Engineer: The target is an E3 ubiquitin-protein ligase from Acanthomorphata.

Target sequence: MGHNGPHELLNSVHEYTWISEGSVVKITYVIPDGIQSVDHPAPGQPFTGGTFEAFLPDCAQTRRLLPRLREAFSRGHTFTVMGGKVKWDSIPHKTSLHGGKTTNGYPDSTYLNRLSTILTSLGIP

Starting minibinder sequence: LLHLLPKLKKAKKNILKIEVIEEENDDGSKAYTVGVKYRDKKGEIRELYFFAENDEDYAFIMKALQ

In silico complex, binder last:
Amino acid sequence: MGHNGPHELLNSVHEYTWISEGSVVKITYVIPDGIQSVDHPAPGQPFTGGTFEAFLPDCAQTRRLLPRLREAFSRGHTFTVMGGKVKWDSIPHKTSLHGGKTTNGYPDSTYLNRLSTILTSLGIP
Amino acid sequence: LLHLLPKLKKAKKNILKIEVIEEENDDGSKAYTVGVKYRDKKGEIRELYFFAENDEDYAFIMKALQ
Repeated sequence: MGHNGPHELLNSVHEYTWISEGSVVKITYVIPDGIQSVDHPAPGQPFTGGTFEAFLPDCAQTRRLLPRLREAFSRGHTFTVMGGKVKWDSIPHKTSLHGGKTTNGYPDSTYLNRLSTILTSLGIP
Repeated sequence: LLHLLPKLKKAKKNILKIEVIEEENDDGSKAYTVGVKYRDKKGEIRELYFFAENDEDYAFIMKALQ
């Protein structure tokens, strides 16, 4: 068992990838369409997947976080299903390169520490 | 910042567009996001993004891009 719906097509294997683009790491999550599990609001009903991108500064702290983020995704902490659609769950992601905290972007000087703390609280040190 | 030089030099060879967004850190100092669109050796359009937490880093990035 051990996953929350969006990972039902495990044979596609690397639905979590990342690439360094300058001084920025871009994570890409690919979630195919699927059927909601017992952990979702409407078990047995379909949900629409998508491709989701997030950005981190490319630094040593980020590089240590990348395998932890992969594990969180594998365990189903990264996304949930709401209204038949995949949505970000409790792990904060930066979806903008600018605009500050209010737009889920940068600058945000405490973000990497908050991310690490949340991953630890999820049992992923 | 020296570890960024190879990427900056690669992009510099065929820059299509540079965009700069200046913003303020929580402590009031300036922060910059530099986006560089360039054409690689194979002719494909690529983008690189650089964060500069201060004016010195920003000047380094911009000087390396020419």

Analyst: No binder here has been made or tested; all structures and outcomes are predictions.

Engineer: Binder F51, on strand 4, makes a backbone hydrogen bond to target S23 and rests against target V24, P57, L97 and Y106. With F51->K, would predicted binding get stronger?

Analyst: No, it is predicted to weaken sharply, and no reliable bound arrangement emerges. A charged lysine probably suits this hydrophobic patch poorly.

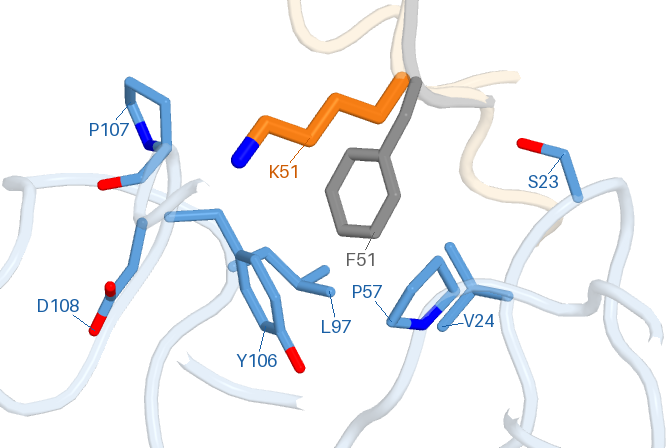
F51->K laid onto the earlier design's pose, with the old side chain gray, the new one orange, and target S23, V24, P57, L97, Y106, P107 and D108 blue. Throughout, dashed lines are the polar contacts of just the one model drawn; the text goes by what most predictions agree on, which may be fewer bonds.

Engineer: Binder E23, on strand 1, touches target H98 and P107 and hydrogen-bonds to the G99 backbone. Could you check whether E23->I gives a stronger predicted partner than the running best?

Analyst: No, a far weaker one is predicted, with no dependable placement. Isoleucine's side chain cannot hydrogen-bond, which likely costs the link to target G99.

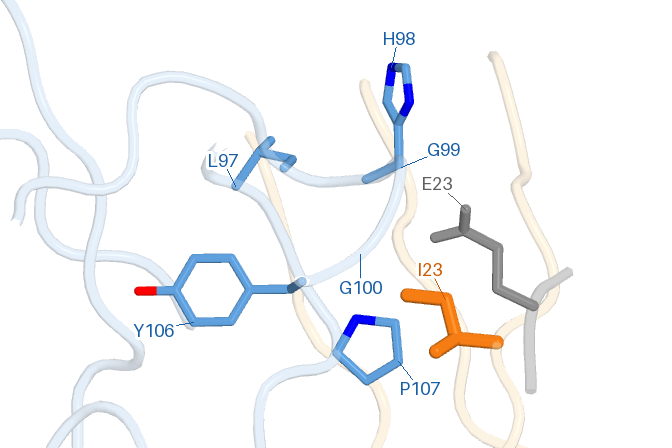
E23->I beside target H98, G99 and P107.

Engineer: Binder D26, in a loop, only grazes target K101 and S109. How does D26->E fare against the running best?

Analyst: About equally in the predictions, so D26 stays. The longer side chain forms a salt bridge with target K101, but such a pair may add little when water competes for both charges.

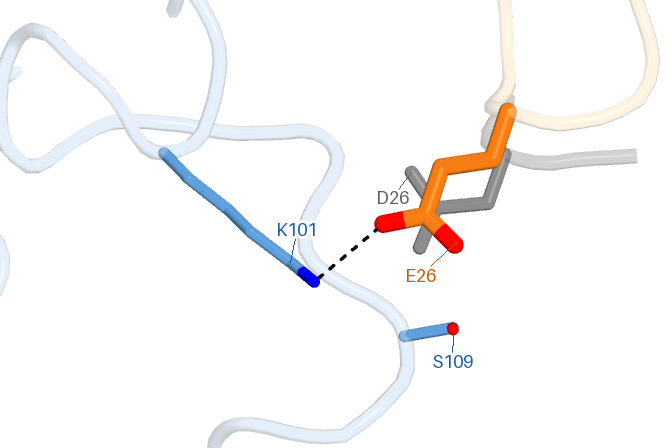
D26->E with target K101 and S109.

Engineer: Binder F50, on strand 4, lies against target G22. Would F50->R be expected to compromise the binder's hold?

Analyst: Yes, severely in the predictions, which find no convincing complex. Glycine leaves its backbone open to a flat ring, and a flexible, charged arginine is probably a poor substitute.

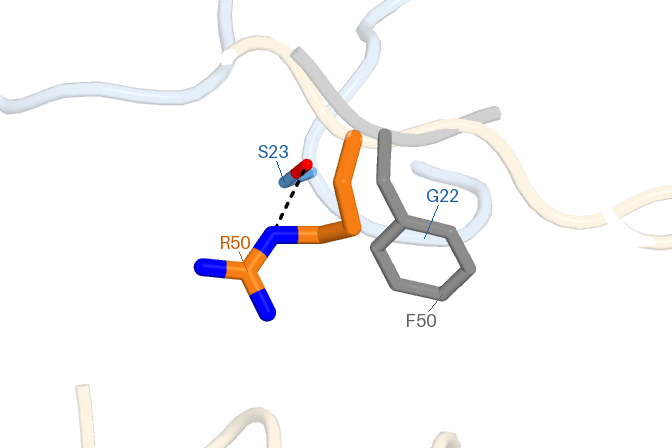
F50->R near target G22 and S23.

Engineer: Binder T33, on strand 2, hydrogen-bonds to the backbone of target L97. Is T33->L predicted to bind more strongly or more weakly than the running best?

Analyst: More strongly, as modelled, and it becomes the running best. Leucine nestles against target L97 and H98, while binder Y49 stops packing against target E21. Nonpolar contact here seems worth more than the lost hydrogen bond.

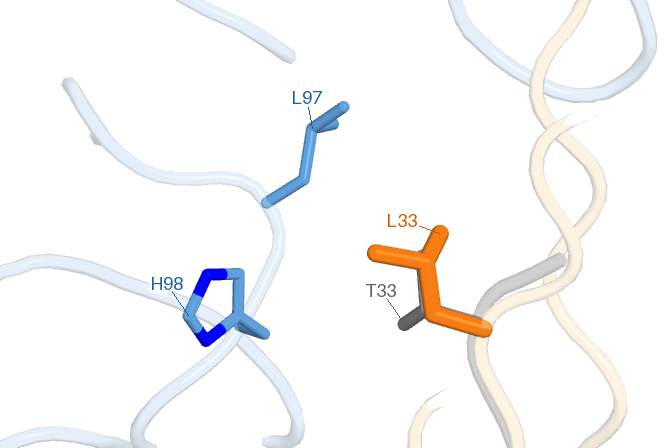
T33->L beside target L97 and H98.

Engineer: Binder K7, on helix 1, hydrogen-bonds to target S20 and the G22 backbone, and also leans on G22. Would K7->E strengthen predicted binding?

Analyst: Yes, predicted binding strengthens, and E7 is carried forward with L33. Glutamate keeps only a hydrogen bond to the target G22 backbone. Binder L48 loses target G22, and binder Y49 loses target V24 and its backbone bond to target E21. These losses don't explain the gain.

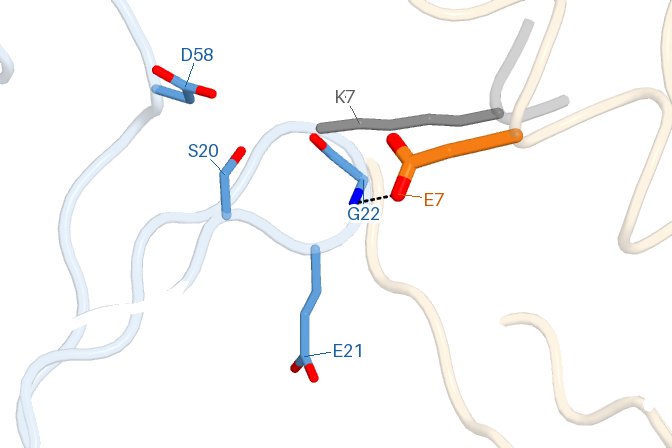
K7->E with target S20, E21, G22 and D58.

Engineer: Binder L48, in a loop, rests on target E21. Could you check whether L48->P makes a stronger partner in the predictions?

Analyst: Yes, a stronger one is predicted, so P48 joins the running best. Proline still touches target E21, and binder E7 now sits near that residue's like charge. Proline restricts the backbone, so it may steady the loop leading into strand 4.

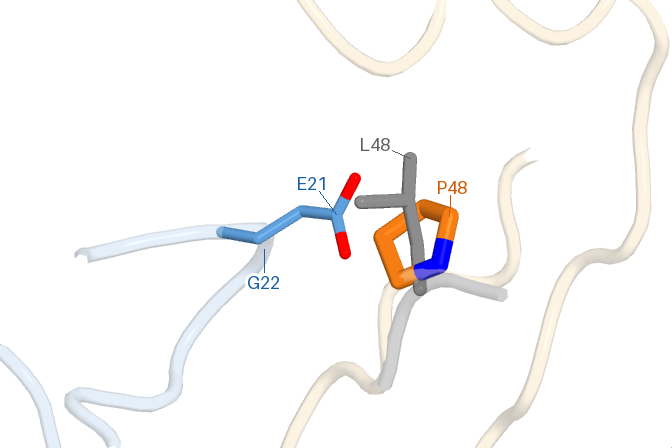
L48->P near target E21 and G22.

Engineer: Binder L4, on helix 1, now only brushes target G22 and S23. How does L4->I compare with the running best?

Analyst: It is predicted to fare about equally, so L4 stays. Isoleucine skims the same residues, and exchanging similar side chains at the rim probably changes little.

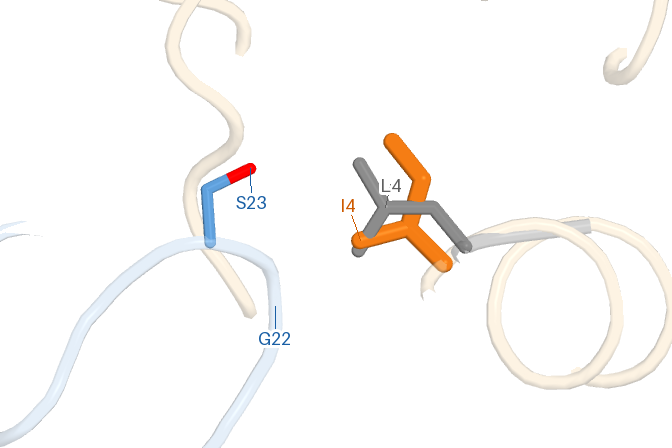
L4->I with target G22 and S23.

Engineer: Binder E47, in a loop, has only marginal contact with target E21. Would E47->R compromise the modelled hold?

Analyst: Yes, the modelled hold loosens greatly. Although opposite in charge to target E21, arginine hardly reaches it either. The contacts leave this loss unexplained.

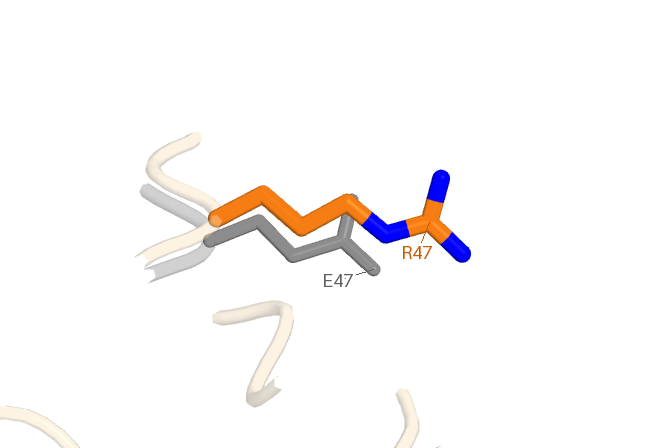
E47->R, with no target residue close enough to be drawn.

Engineer: Binder F51 now touches target S23, V24, P57 and Y106, with its backbone still bonded to S23. Is F51->Y a stronger or weaker predicted binder than the running best?

Analyst: Weaker, by prediction. Tyrosine keeps most of those contacts and adds a hydrogen bond to the target L97 backbone, but loses target P57. Accommodating the hydroxyl may shift the ring out of its preferred seat.

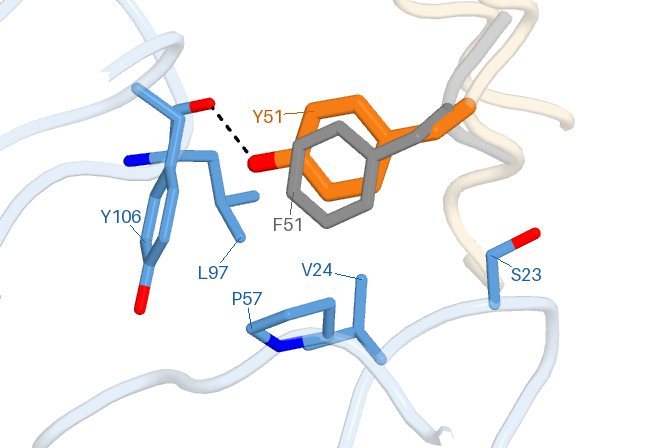
F51->Y among target S23, V24, P57, L97 and Y106.

Engineer: Binder E7 hydrogen-bonds to the target G22 backbone and lies near the negative charge of target E21. If the binder carried E7->N, would predicted binding get stronger?

Analyst: No, it is predicted to weaken. Asparagine scarcely reaches target G22, although binder D26 gains a salt bridge with target K101. Losing the hydrogen bond may outweigh any relief from repulsion, but that cannot explain glutamate's advantage over lysine, which also bonds to G22.

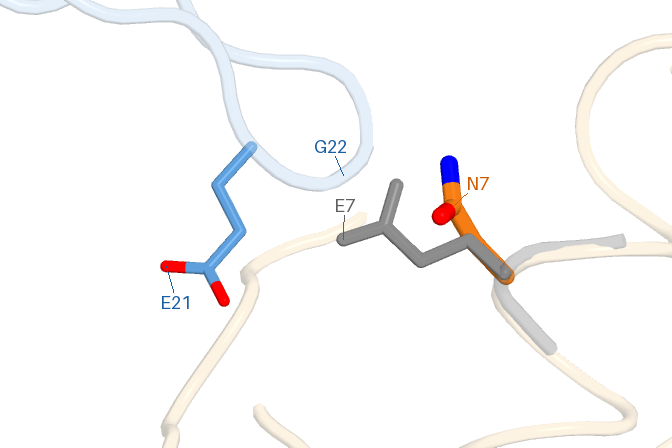
E7->N near target E21 and G22.

Engineer: Binder F50 covers target G22. Could you check whether F50->L gives the target a stronger predicted partner?

Analyst: No, a much weaker one is predicted, and its position on the target is uncertain. Since both leucine and arginine fall short, the site probably needs the broad aromatic face, beyond simple hydrophobicity.

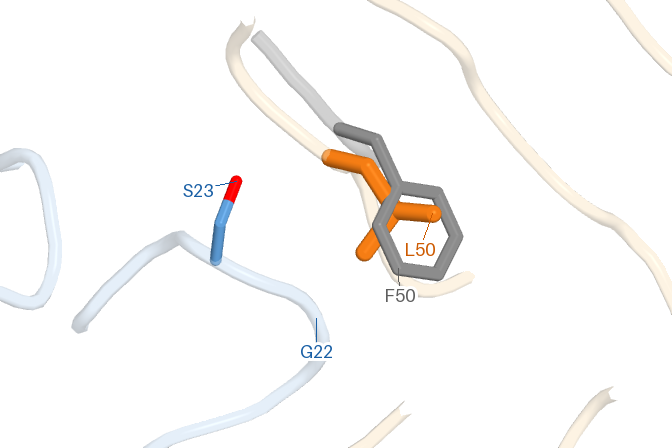
F50->L beside target G22 and S23.

Engineer: Binder L33 sits against target L97 and H98. How does L33->F fare compared with the running best?

Analyst: Far worse in the predictions, with no trustworthy docking arrangement. Taken with the threonine result, this suggests a space that rewards leucine's nonpolar shape but cannot fit a larger, rigid ring.

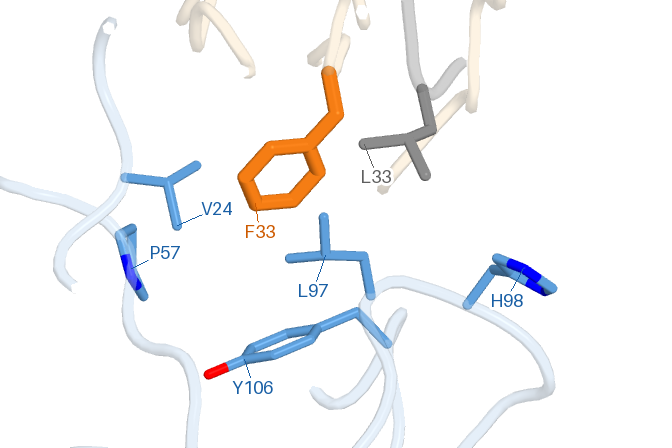
L33->F with target V24, P57, L97, H98 and Y106.

Engineer: Binder Y49, on strand 4, pairs backbone to backbone with target S23 and touches target L97. Would Y49->L be expected to compromise the hold?

Analyst: Yes, a large loss is expected, and no clear binding mode remains. Leucine could make the same backbone bond, so the side chain likely matters, perhaps by covering target L97 or supporting the binder's strand.

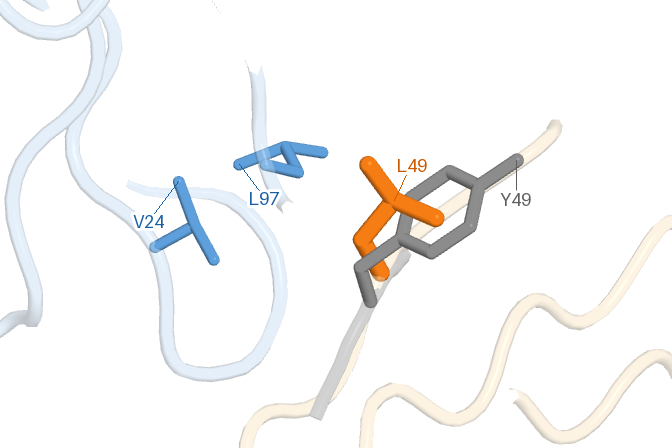
Y49->L near target V24 and L97.

Engineer: In the running best, binder D26 hydrogen-bonds to target S109, including its backbone, and lies near the like charge of target D108. Is D26->L stronger or weaker in the predictions?

Analyst: Weaker, as computed. Leucine makes no lasting contact with the target. Given that glutamate is tolerated in the starting design, this position seems to prefer a side chain capable of polar contacts.

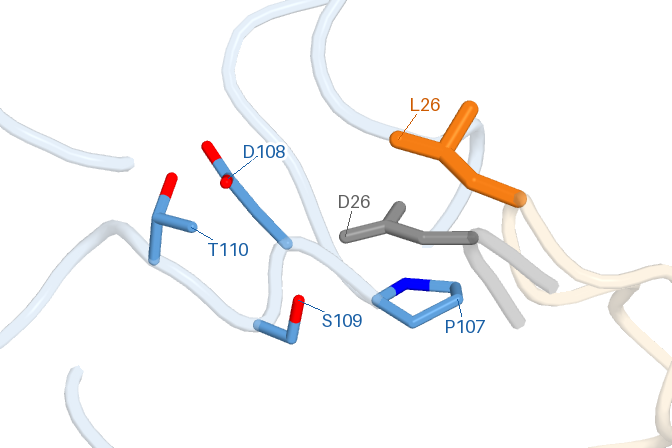
D26->L with target P107, D108, S109 and T110.

Engineer: Binder F51 has its backbone bond to target S23 and its contacts with target S23, V24, P57 and Y106. Would F51->S strengthen predicted binding?

Analyst: No, predicted binding drops steeply, and the binder cannot be placed reliably. Serine is probably too small and polar to cover the patch. Tyrosine, which keeps the ring, is the least damaging replacement tried here.

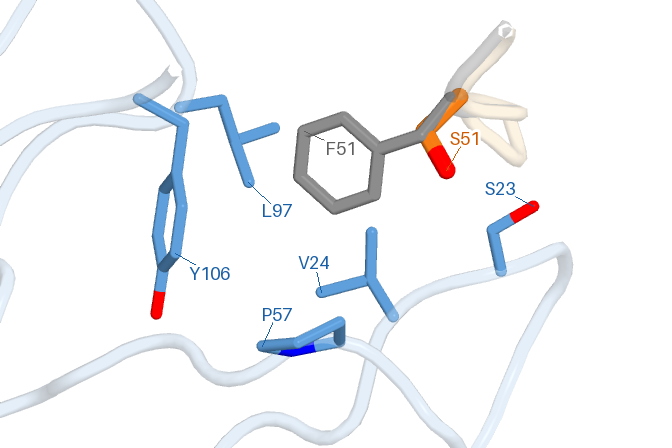
F51->S laid onto the earlier design's pose, with target S23, V24, P57, L97 and Y106.

Engineer: Binder P48 touches target E21. Could you check whether P48->N gives a stronger modelled partner than the running best?

Analyst: No, the modelled partner is weaker. Asparagine still touches target E21, binder L4 settles against target S23, and binder E7 leans on target G22, clear of target E21's charge. Those contacts don't account for the loss, but proline's advantage over both leucine and asparagine fits a benefit from loop rigidity.

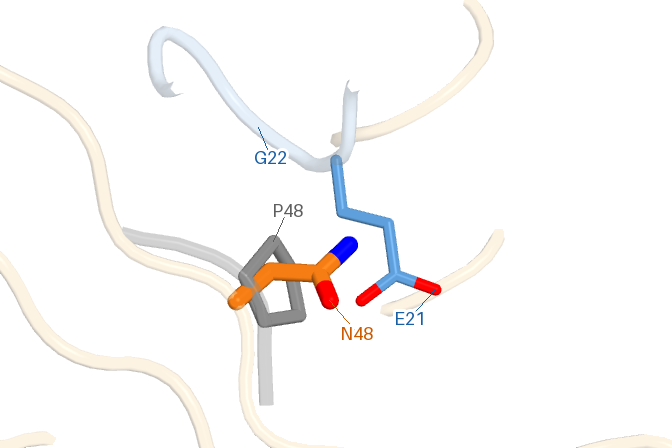
P48->N beside target E21 and G22.

Engineer: Binder E23 still lies against target H98 and P107 and hydrogen-bonds to the G99 backbone. How does E23->K fare against the running best?

Analyst: It is predicted to fare far worse, without a well-defined complex. Glutamate can accept a hydrogen bond from a backbone amide, while the lysine and isoleucine side chains cannot, which may explain both losses.

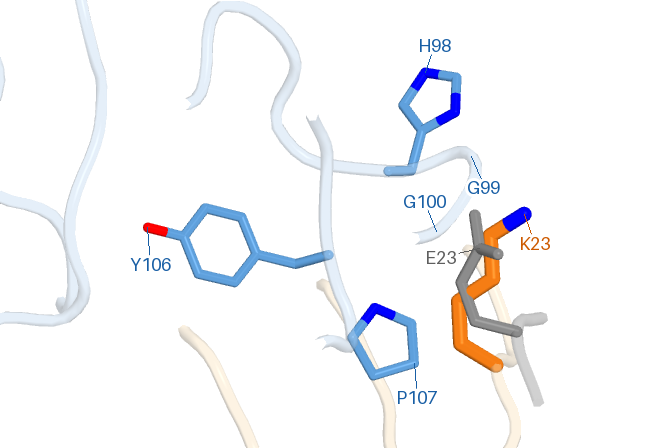
E23->K with target H98, G99, G100, Y106 and P107.

Engineer: Which design is best overall?

Analyst: The one carrying T33->L, K7->E and L48->P. It is predicted to bind far better than the starting design, and its interface is modelled with confidence.

Final sequence: LLHLLPELKKAKKNILKIEVIEEENDDGSKAYLVGVKYRDKKGEIREPYFFAENDEDYAFIMKALQ

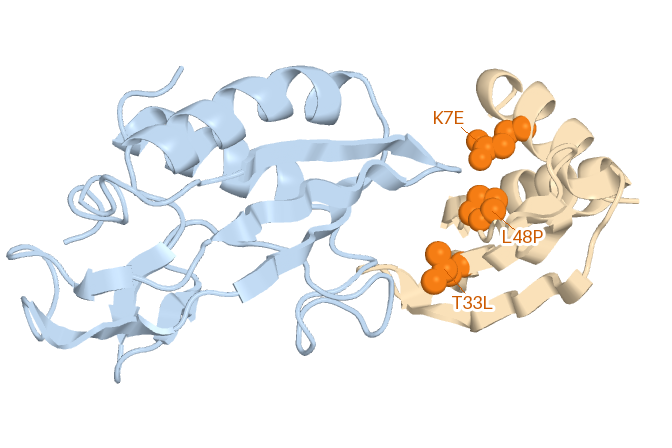
The whole final complex, with the target pale blue, the binder pale orange, and the side chains that differ from the start as orange spheres.

Engineer: What does this target want from a binder?

Analyst: The predictions favor an aromatic strand whose backbone bonds to target S23. Binder Y49 covers target L97, binder F50 lies over target G22, and binder F51 fills the patch of target V24, P57 and Y106. Every tried replacement that removes one of these rings costs heavily, and even an added hydroxyl at position 51 is unfavorable.

Along the target's L97 to G99 loop, they favor leucine at binder position 33, over threonine and especially phenylalanine, and glutamate at binder position 23 to reach the backbone, avoiding isoleucine or lysine.

Around that core, they favor glutamate at binder position 7, proline at 48 and an acidic residue over leucine at 26. Position 4 accepts leucine or isoleucine. Binder I21 touches target H98 and binder R46 forms a salt bridge with target E21, but no variant probes either. Finally, the predictions caution against choosing residues by nearby charge alone: close to the acidic target E21, glutamate is favored at binder position 7, while arginine at 47 is strongly disfavored.